# Nanobody mutations against an Oceanicoccus STAS/SEC14 domain-containing protein

Target, the STAS/SEC14 domain-containing protein: MNMPCVPKWLGKIIHWNFKGEITTEQLIDTFAELYGDARFDDTRGQVRNYREIKGAFTVEDVRKIAAYDRAAAKTNPYMKVAVVTTGHETHSAFAALYDAELYDTNWEISLFTCEEEALAWVG

Starting nanobody, numbered sequentially: EVQLVESGGGLVQPGGSLRLSCAASGGSISTSTMGWFRQAPGKEREFVAAINVRYGVPAYADSVKGRFTISADNSKNTAYLQMNSLKPEDTAVYYCAKKGRGGVKDWGQGTLVTVSS

Predicted structure:
């Protein structure tokens, strides 16, 4: 099985550096592993760096990812999620869709083009 | 503290249209995500639509896709919900919300929409 990313834990923050061609199913599997990890209940921030992925997600892909995160938000309601992209219009639009899809949760979503700023924001 | 005031609710026949407004004061909506929820009698409050105002990107509940349109006007500090092809099951009190720091929402008082022949 191709593991698209191994997360790095920085205290109560988890950091993802996604690279290359990654399918929606691979992303969901990666996040499902986090949600089953004992440390998830104490996680308060995530930095999800998509600057080096190839290809693009569809609207349906983003909705599917959001649905999994919406479920996670019921068990850990206080989370900051920084979405880091290249800033291209398409990437920003999909990140904004993800933010809007999670509107019915207490998770705070913010969009960045600079990883250092994202890490500072998540705290 | 942001204050949200909904308006535009009323009685309309099935197939009709209404436009709800959510005027914000005490803070700007320009970098916020604004949303609409509704609560029908005897039911829990449910999500209707949201818009990431900065990027103009909306999301909708499946039950309203293609019929409702959320928008925002930064110059008026107001979010809107255009509701077309209304059905009796759309009858509810509609609430506007602004997603704040930590994901906590500021809520309006609600505006009643009744769809009945």
């Amino acid at each position: 099985m191709n593991m698209p990313c191994v997360p790095k834990w920085l205290g109560k923050i988890i950091h993802w550096n996604f690279k290359g061609e990654i399918t929606t199913e691979q992303l969901i599997d990666t996040f499902a592993e986090l949600y089953g990890d004992a440390r998830f209940d104490d996680t308060r921030g995530q930095v999800r760096n998509y600057r080096e992925i190839k290809g693009a997600f569809t609207v349906e892909d983003v909705r599917k990812i959001a649905a999994y995160d919406r479920a996670a938000a019921k068990t850990n309601p206080y989370m900051k999620v920084a979405v880091v992209t290249t800033g291209h219009e398409t990437h920003s639009a999909f990140a904004a869709l993800y933010d809007a899809e999670l509107y019915d949760t207490n998770w705070e979503i913010s969009l960045f083009t600079c990883e250092e700023e994202a890490l500072a924001w998540v705290g | 503290e942001v204050q949200l005031v909904e308006s535009g609710g009323g009685l309309v026949q099935p197939g009709g249209s209404l436009r709800l407004s959510c005027a914000a004061s005490g803070g700007s909506i320009s970098t916020s995500t604004m949303g609409w929820f509704r609560q029908a009698p005897g039911k829990e409050r449910e999500f209707v639509a949201a818009i990431n105002v900065r990027y103009g990107v909306p999301a909708y509940a499946d039950s309203v896709k293609g019929r409702f349109t959320i928008s925002a006007d930064n110059s008026k500090n107001t979010a809107y919900l255009q509701m077309n092809s209304l059905k009796p099951e759309d009858t509810a009190v509609y609430y506007c919300a602004k997603k704040g720091r930590g994901g906590v929402k500021d809520w309006g008082q609600g505006t009643l929409v009744t769809v009945s022949s």

Every structure and binding outcome here came from prediction, and nothing was measured.

## V to P at position 57

The binder's V57, in CDR2, packed against A93, A96 and L97 on a target helix. The proline variant was predicted to bind worse than the starting design. It had no reliable pose, perhaps because proline constrained the loop.

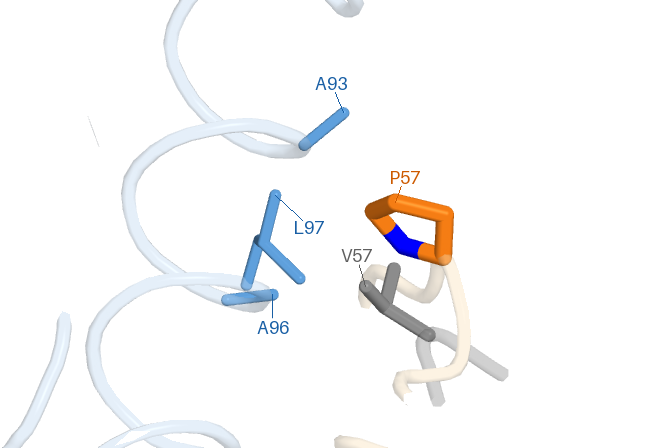
V to P at position 57 beside target A93, A96 and L97, with the old side chain gray, the new orange and the target blue. Only one of the repeated predictions is pictured each time, with dashes for its possible hydrogen bonds; the description keeps to bonds found in a majority of the models.

## T to S at position 33, V to T at 53, P to T at 58, R to I at 101

The binder's T33 hydrogen-bonded to target D99 and Y103. V53 had no lasting contact, while P58 and R101 grazed target L97 and E108, respectively. Together, the mutations were expected to make the binder inferior to the working design, still the starting sequence. The pose became uncertain, and no single mutation could be blamed.

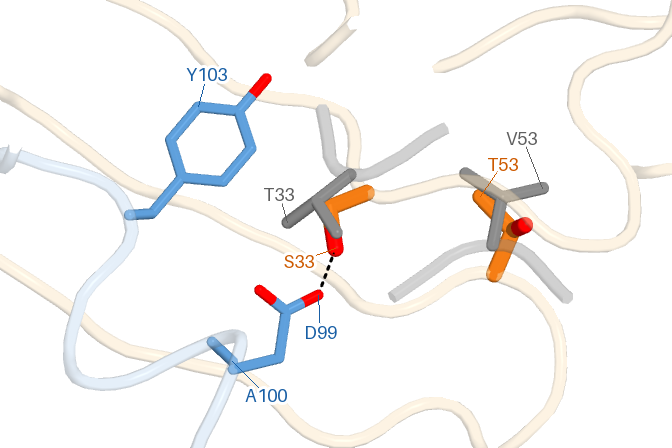
T to S at position 33 and V to T at 53, with target D99, A100 and Y103.

## Y to T at position 55

Y55 in CDR2 lay against target S92, A96 and L111. The modelled effect of threonine was a large reduction in binding. No dependable pose emerged, and the short side chain probably could not cover the ring's patch.

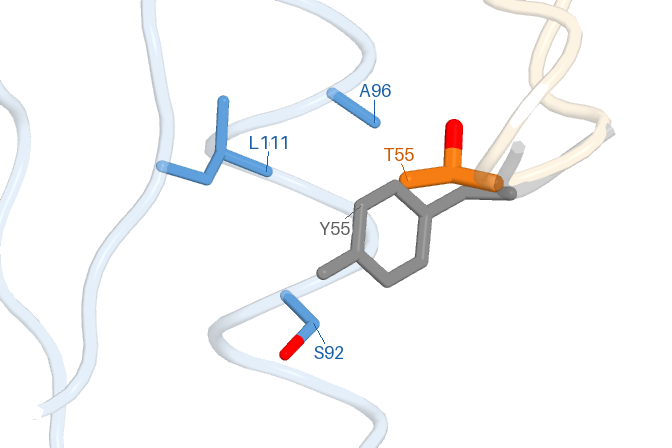
Y to T at position 55, overlaid on the earlier pose, with target S92, A96 and L111.

## T to I at position 33

T33 in CDR1 packed on target Y103 and bonded to it through its backbone, besides bonding to D99. Once isoleucine was introduced, the predicted interaction weakened sharply. The binder had no settled placement, possibly because a larger, nonpolar group crowded D99 and Y103.

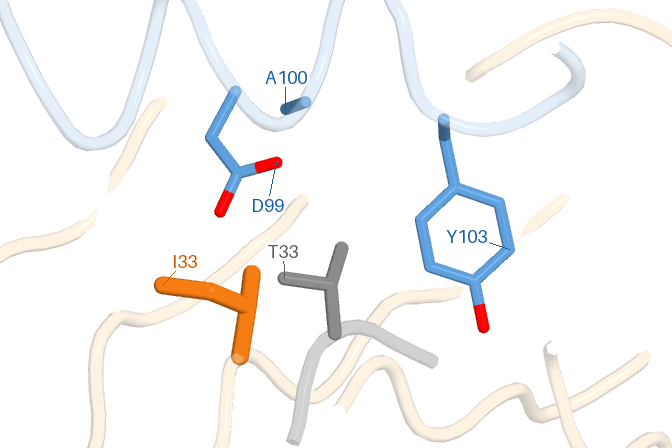
T to I at position 33, with target D99, A100 and Y103.

## M to I at position 34

M34 in CDR1 only brushed target Y103. The isoleucine variant was predicted to bind about as well as the working design and was not kept. Contact stayed marginal, suggesting that this side chain contributed little directly.

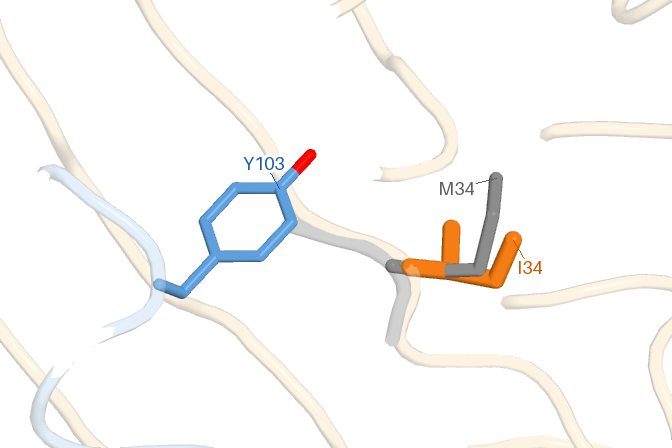
M to I at position 34, with target Y103.

## A to N at position 50

A50 in CDR2 packed against target Y103. By prediction, asparagine made the binder far inferior to the working design. No trustworthy pose was found, and a larger, polar group may not have fitted beside the ring.

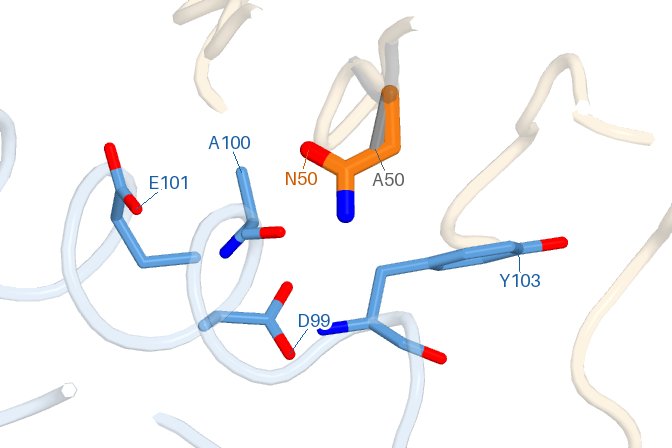
A to N at position 50, overlaid on the earlier pose, with target D99, A100, E101 and Y103.

## P to M at position 58, A to T at 59, G to Y at 102, G to W at 103

In CDR2, P58 grazed target L97, and A59 packed on A100 and E101. In CDR3, G102 bonded through its backbone to target E108, and G103 brushed N106 and E108. The combination greatly reduced computed binding. The pose was unresolved. Aromatic rings may have disrupted the glycine-rich loop, but neither was tested alone.

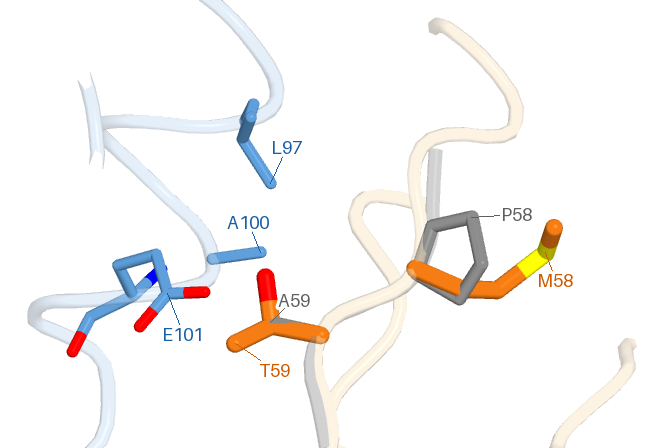
A to T at position 59 and P to M at 58, overlaid on the earlier pose, with target L97, A100 and E101.

## R to P at position 101

R101 in CDR3 made only glancing contact with target E108. With proline in place, the predicted interaction strengthened, and this became the working design.

P101 was equally peripheral, but the binder's K99 gained hydrogen bonds to the backbone of target Y103 and T105. The binder's K105 lost its bond to T105, and its A97 stopped packing on Y103. Proline may have stiffened CDR3 in a shape that positioned K99 well.

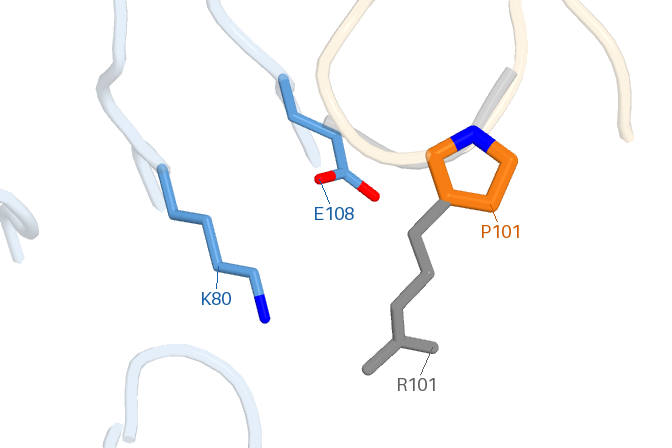
R to P at position 101, with target K80 and E108.

## G to D at position 35, Y to H at 55, V to I at 57, K to Y at 99

The binder's G35 bonded through its backbone to target Y103, Y55 and V57 packed around A96, and K99 bonded to the backbone of L102, Y103, T105 and W107. This variant was predicted to bind far worse than the working design.

The binder adopted a different pose. D35 formed a salt bridge with target R63, Y99 packed on R63, H55 grazed D99, and I57 touched A93 and A96. These contacts apparently could not replace the lysine's network, although the mutations' effects were inseparable.

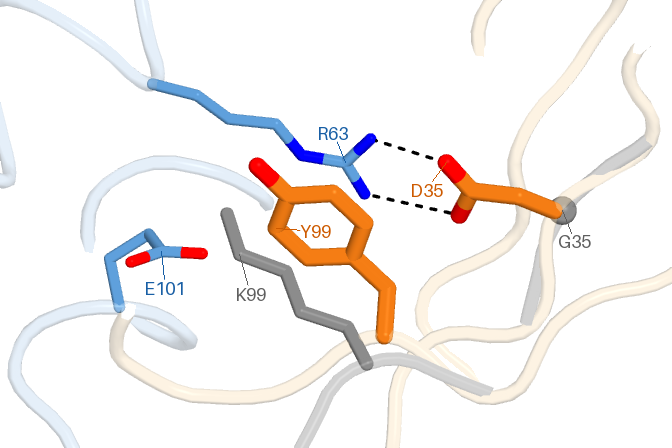
K to Y at position 99 and G to D at 35, with target R63 and E101 and the old binder overlaid on the new pose.

## K to H at position 105

K105 in CDR3 packed on target Y103 and bonded to its backbone. Histidine was expected to make the binder superior to the working design and was carried forward.

H105 kept both contacts and also packed on target D104. The binder's G103 gained a backbone bond to target N106, while K99 lost its bond to the Y103 backbone. The compact ring plausibly fitted this target loop more closely.

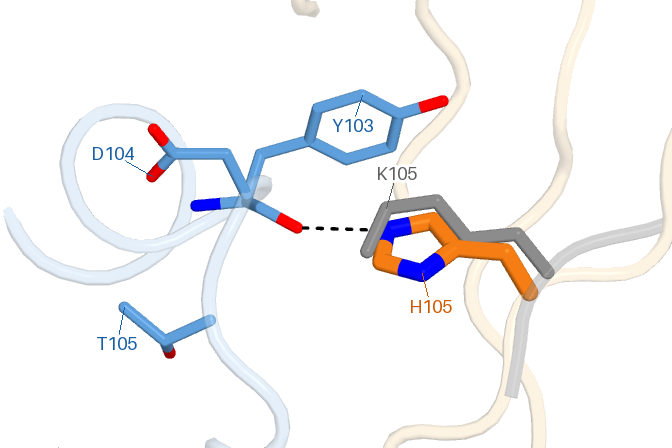
K to H at position 105, with target Y103, D104 and T105.

## S to A at position 32, T to G at 33, P to A at 58, K to I at 98

The binder's S32 had no stable contact, and T33 bonded to target D99 and packed on Y103. P58 grazed target L97 and A100, and K98 grazed Y103. The set improved modelled binding, and all four mutations entered the working design.

A32, G33 and K99 now bonded to target Y103 through their backbones, and A50 gained packing on A100. A58 and I98 remained peripheral. Position 33 lost its bond to D99, and Y103 lost its bond from G35 and its packing with framework F37 and F47. A slimmer CDR1 may have let the ring reseat, but no mutation could be credited individually.

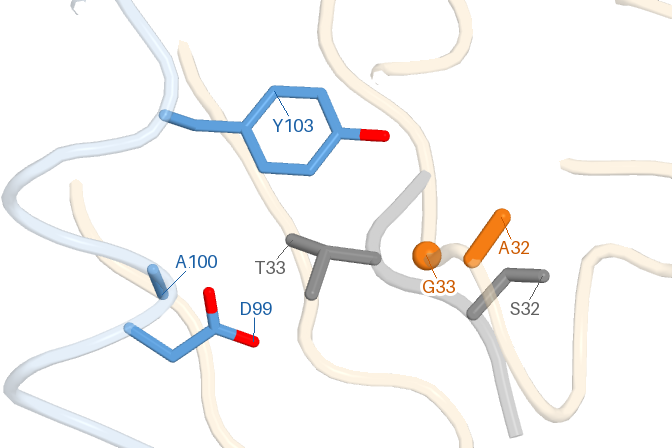
T to G at position 33 and S to A at 32, with target D99, A100 and Y103.

## V to I at position 57

The binder's V57 still rested on target A93, A96 and L97. With isoleucine, the predicted interaction persisted essentially unaltered, so valine stayed. I57 touched the same residues, suggesting that either branched hydrophobic side chain suited the patch.

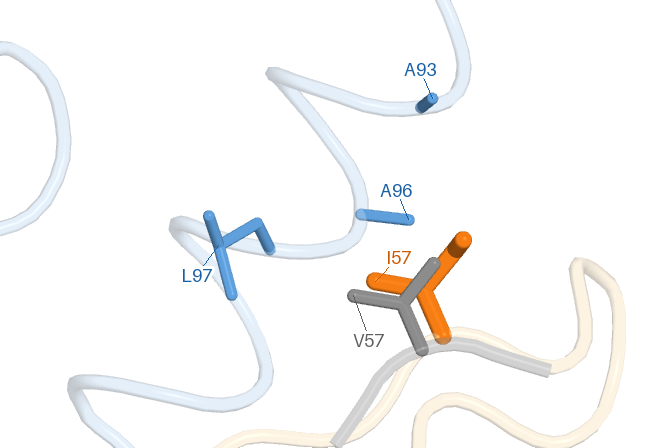
V to I at position 57, with target A93, A96 and L97.

## I to L at position 98

I98 in CDR3 had only slight contact with target Y103. The leucine variant was predicted to bind far worse than the working design.

L98 was just as marginal, so its own contacts did not explain this. Elsewhere, the binder's N52 lost its bond to target D99, A50 left A100, Y55 traded L111 for A93, and F37 regained Y103. The altered branching may have shifted the loops.

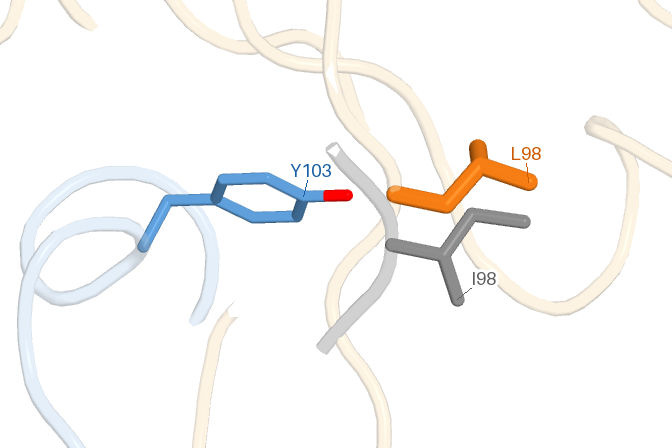
I to L at position 98, with target Y103.

## G to A at position 35

G35 in CDR1 now only skimmed target Y103. In the prediction, alanine left the binder far inferior to the working design. A35 had no consistent target contact, and even a methyl group may have taken space that Y103 needed.

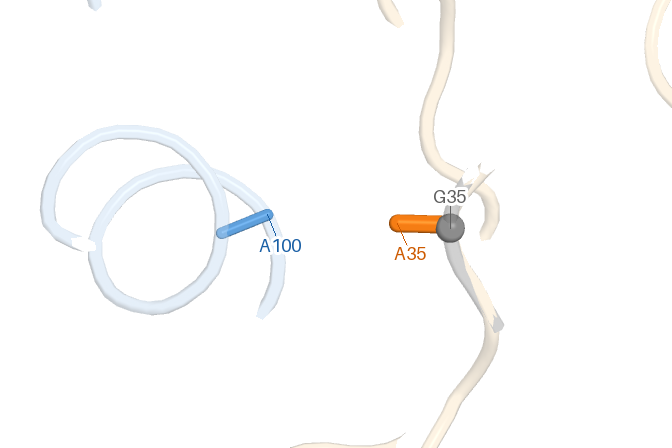
G to A at position 35, with target A100 and the old binder overlaid on the new pose.

## G to E at position 35

The same glycine, at the fringe of target Y103, became glutamate. This greatly reduced computed binding. No reliable pose remained, consistent with a site too tight for a side chain, especially a charged one.

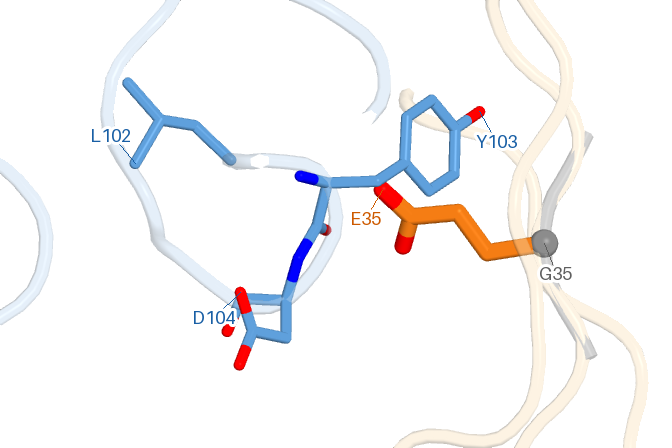
G to E at position 35, overlaid on the earlier pose, with target L102, Y103 and D104.

## V to N at position 57

The binder's V57 covered target A93, A96 and L97. Once asparagine was introduced, the predicted interaction weakened greatly.

N57 kept that packing and added a hydrogen bond to the A93 backbone. The binder's G35, F37 and F47 re-engaged target Y103, while A32 lost Y103 and A50 lost A100. The new bond probably did not repay burying an amide against a nonpolar patch.

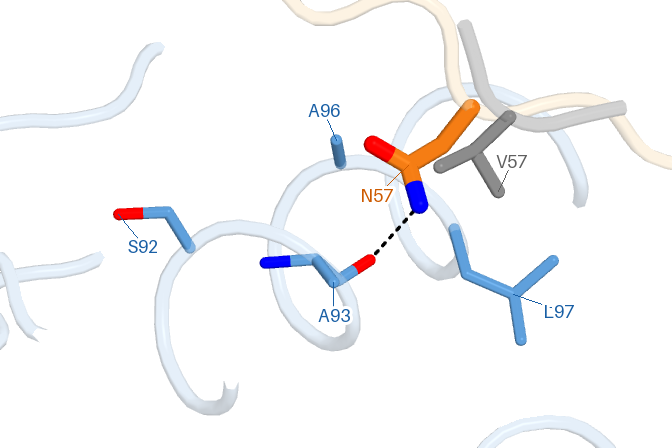
V to N at position 57, with target S92, A93, A96 and L97.

## G to N at position 33, A to V at 59, I to L at 98, G to A at 102

The binder's G33 and G102 made backbone bonds to target Y103 and E108, respectively. A59 packed on target A100 and E101, and I98 grazed Y103. This variant was predicted to bind far worse than the working design.

N33 bonded to target D99 and packed on Y103, V59 and L98 kept their predecessors' contacts, and A102 lost the E108 bond. The binder's G35, F37 and F47 returned to Y103, while A32 lost Y103, A50 lost A100 and N52 lost D99. Leucine 98 had been unfavorable alone and might have accounted for the decline.

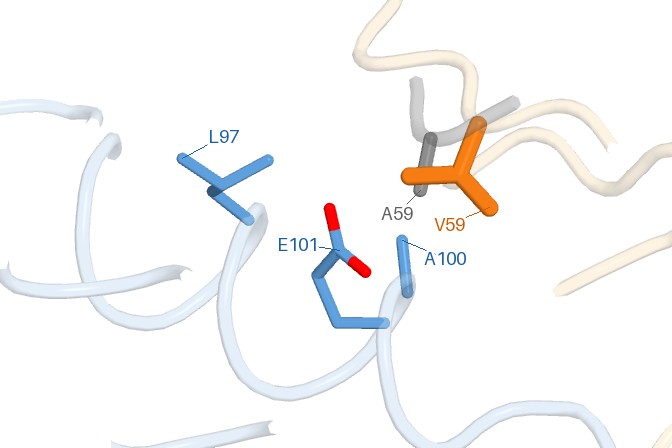
A to V at position 59, with target L97, A100 and E101.

## The final design and what the target wants

The best design carried A32, G33, A58, I98, P101 and H105. It had a confidently modelled interface and was predicted to bind far better than the start.

Final sequence: EVQLVESGGGLVQPGGSLRLSCAASGGSISTAGMGWFRQAPGKEREFVAAINVRYGVAAYADSVKGRFTISADNSKNTAYLQMNSLKPEDTAVYYCAIKGPGGVHDWGQGTLVTVSS

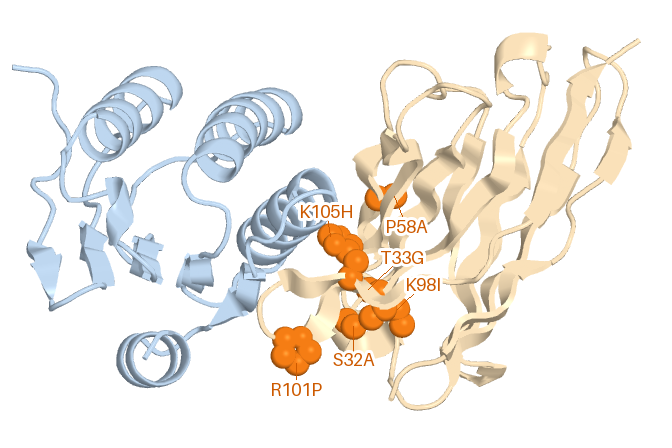
The final complex, with the target pale blue, the binder pale orange and side chains differing from the start as orange spheres.

The predictions favored room around target Y103, with backbone hydrogen bonds from binder positions 32 to 34, glycine at 35 and a small residue at 50. Along the target helix, they favored an aromatic Y55 and valine or isoleucine at 57, with N52 bonding to target D99 and A59 resting on A100 and E101.

In CDR3, the favored design used K99 and H105 to bond to the target backbone around Y103, supported by I98, P101 and glycines at 102 and 103 that bonded to target E108 and N106. Framework F37 and F47 packed on target D104.

The predictions argued against isoleucine at 33, any tested side chain at 35, asparagine at 50, threonine at 55, proline or asparagine at 57, and leucine at 98.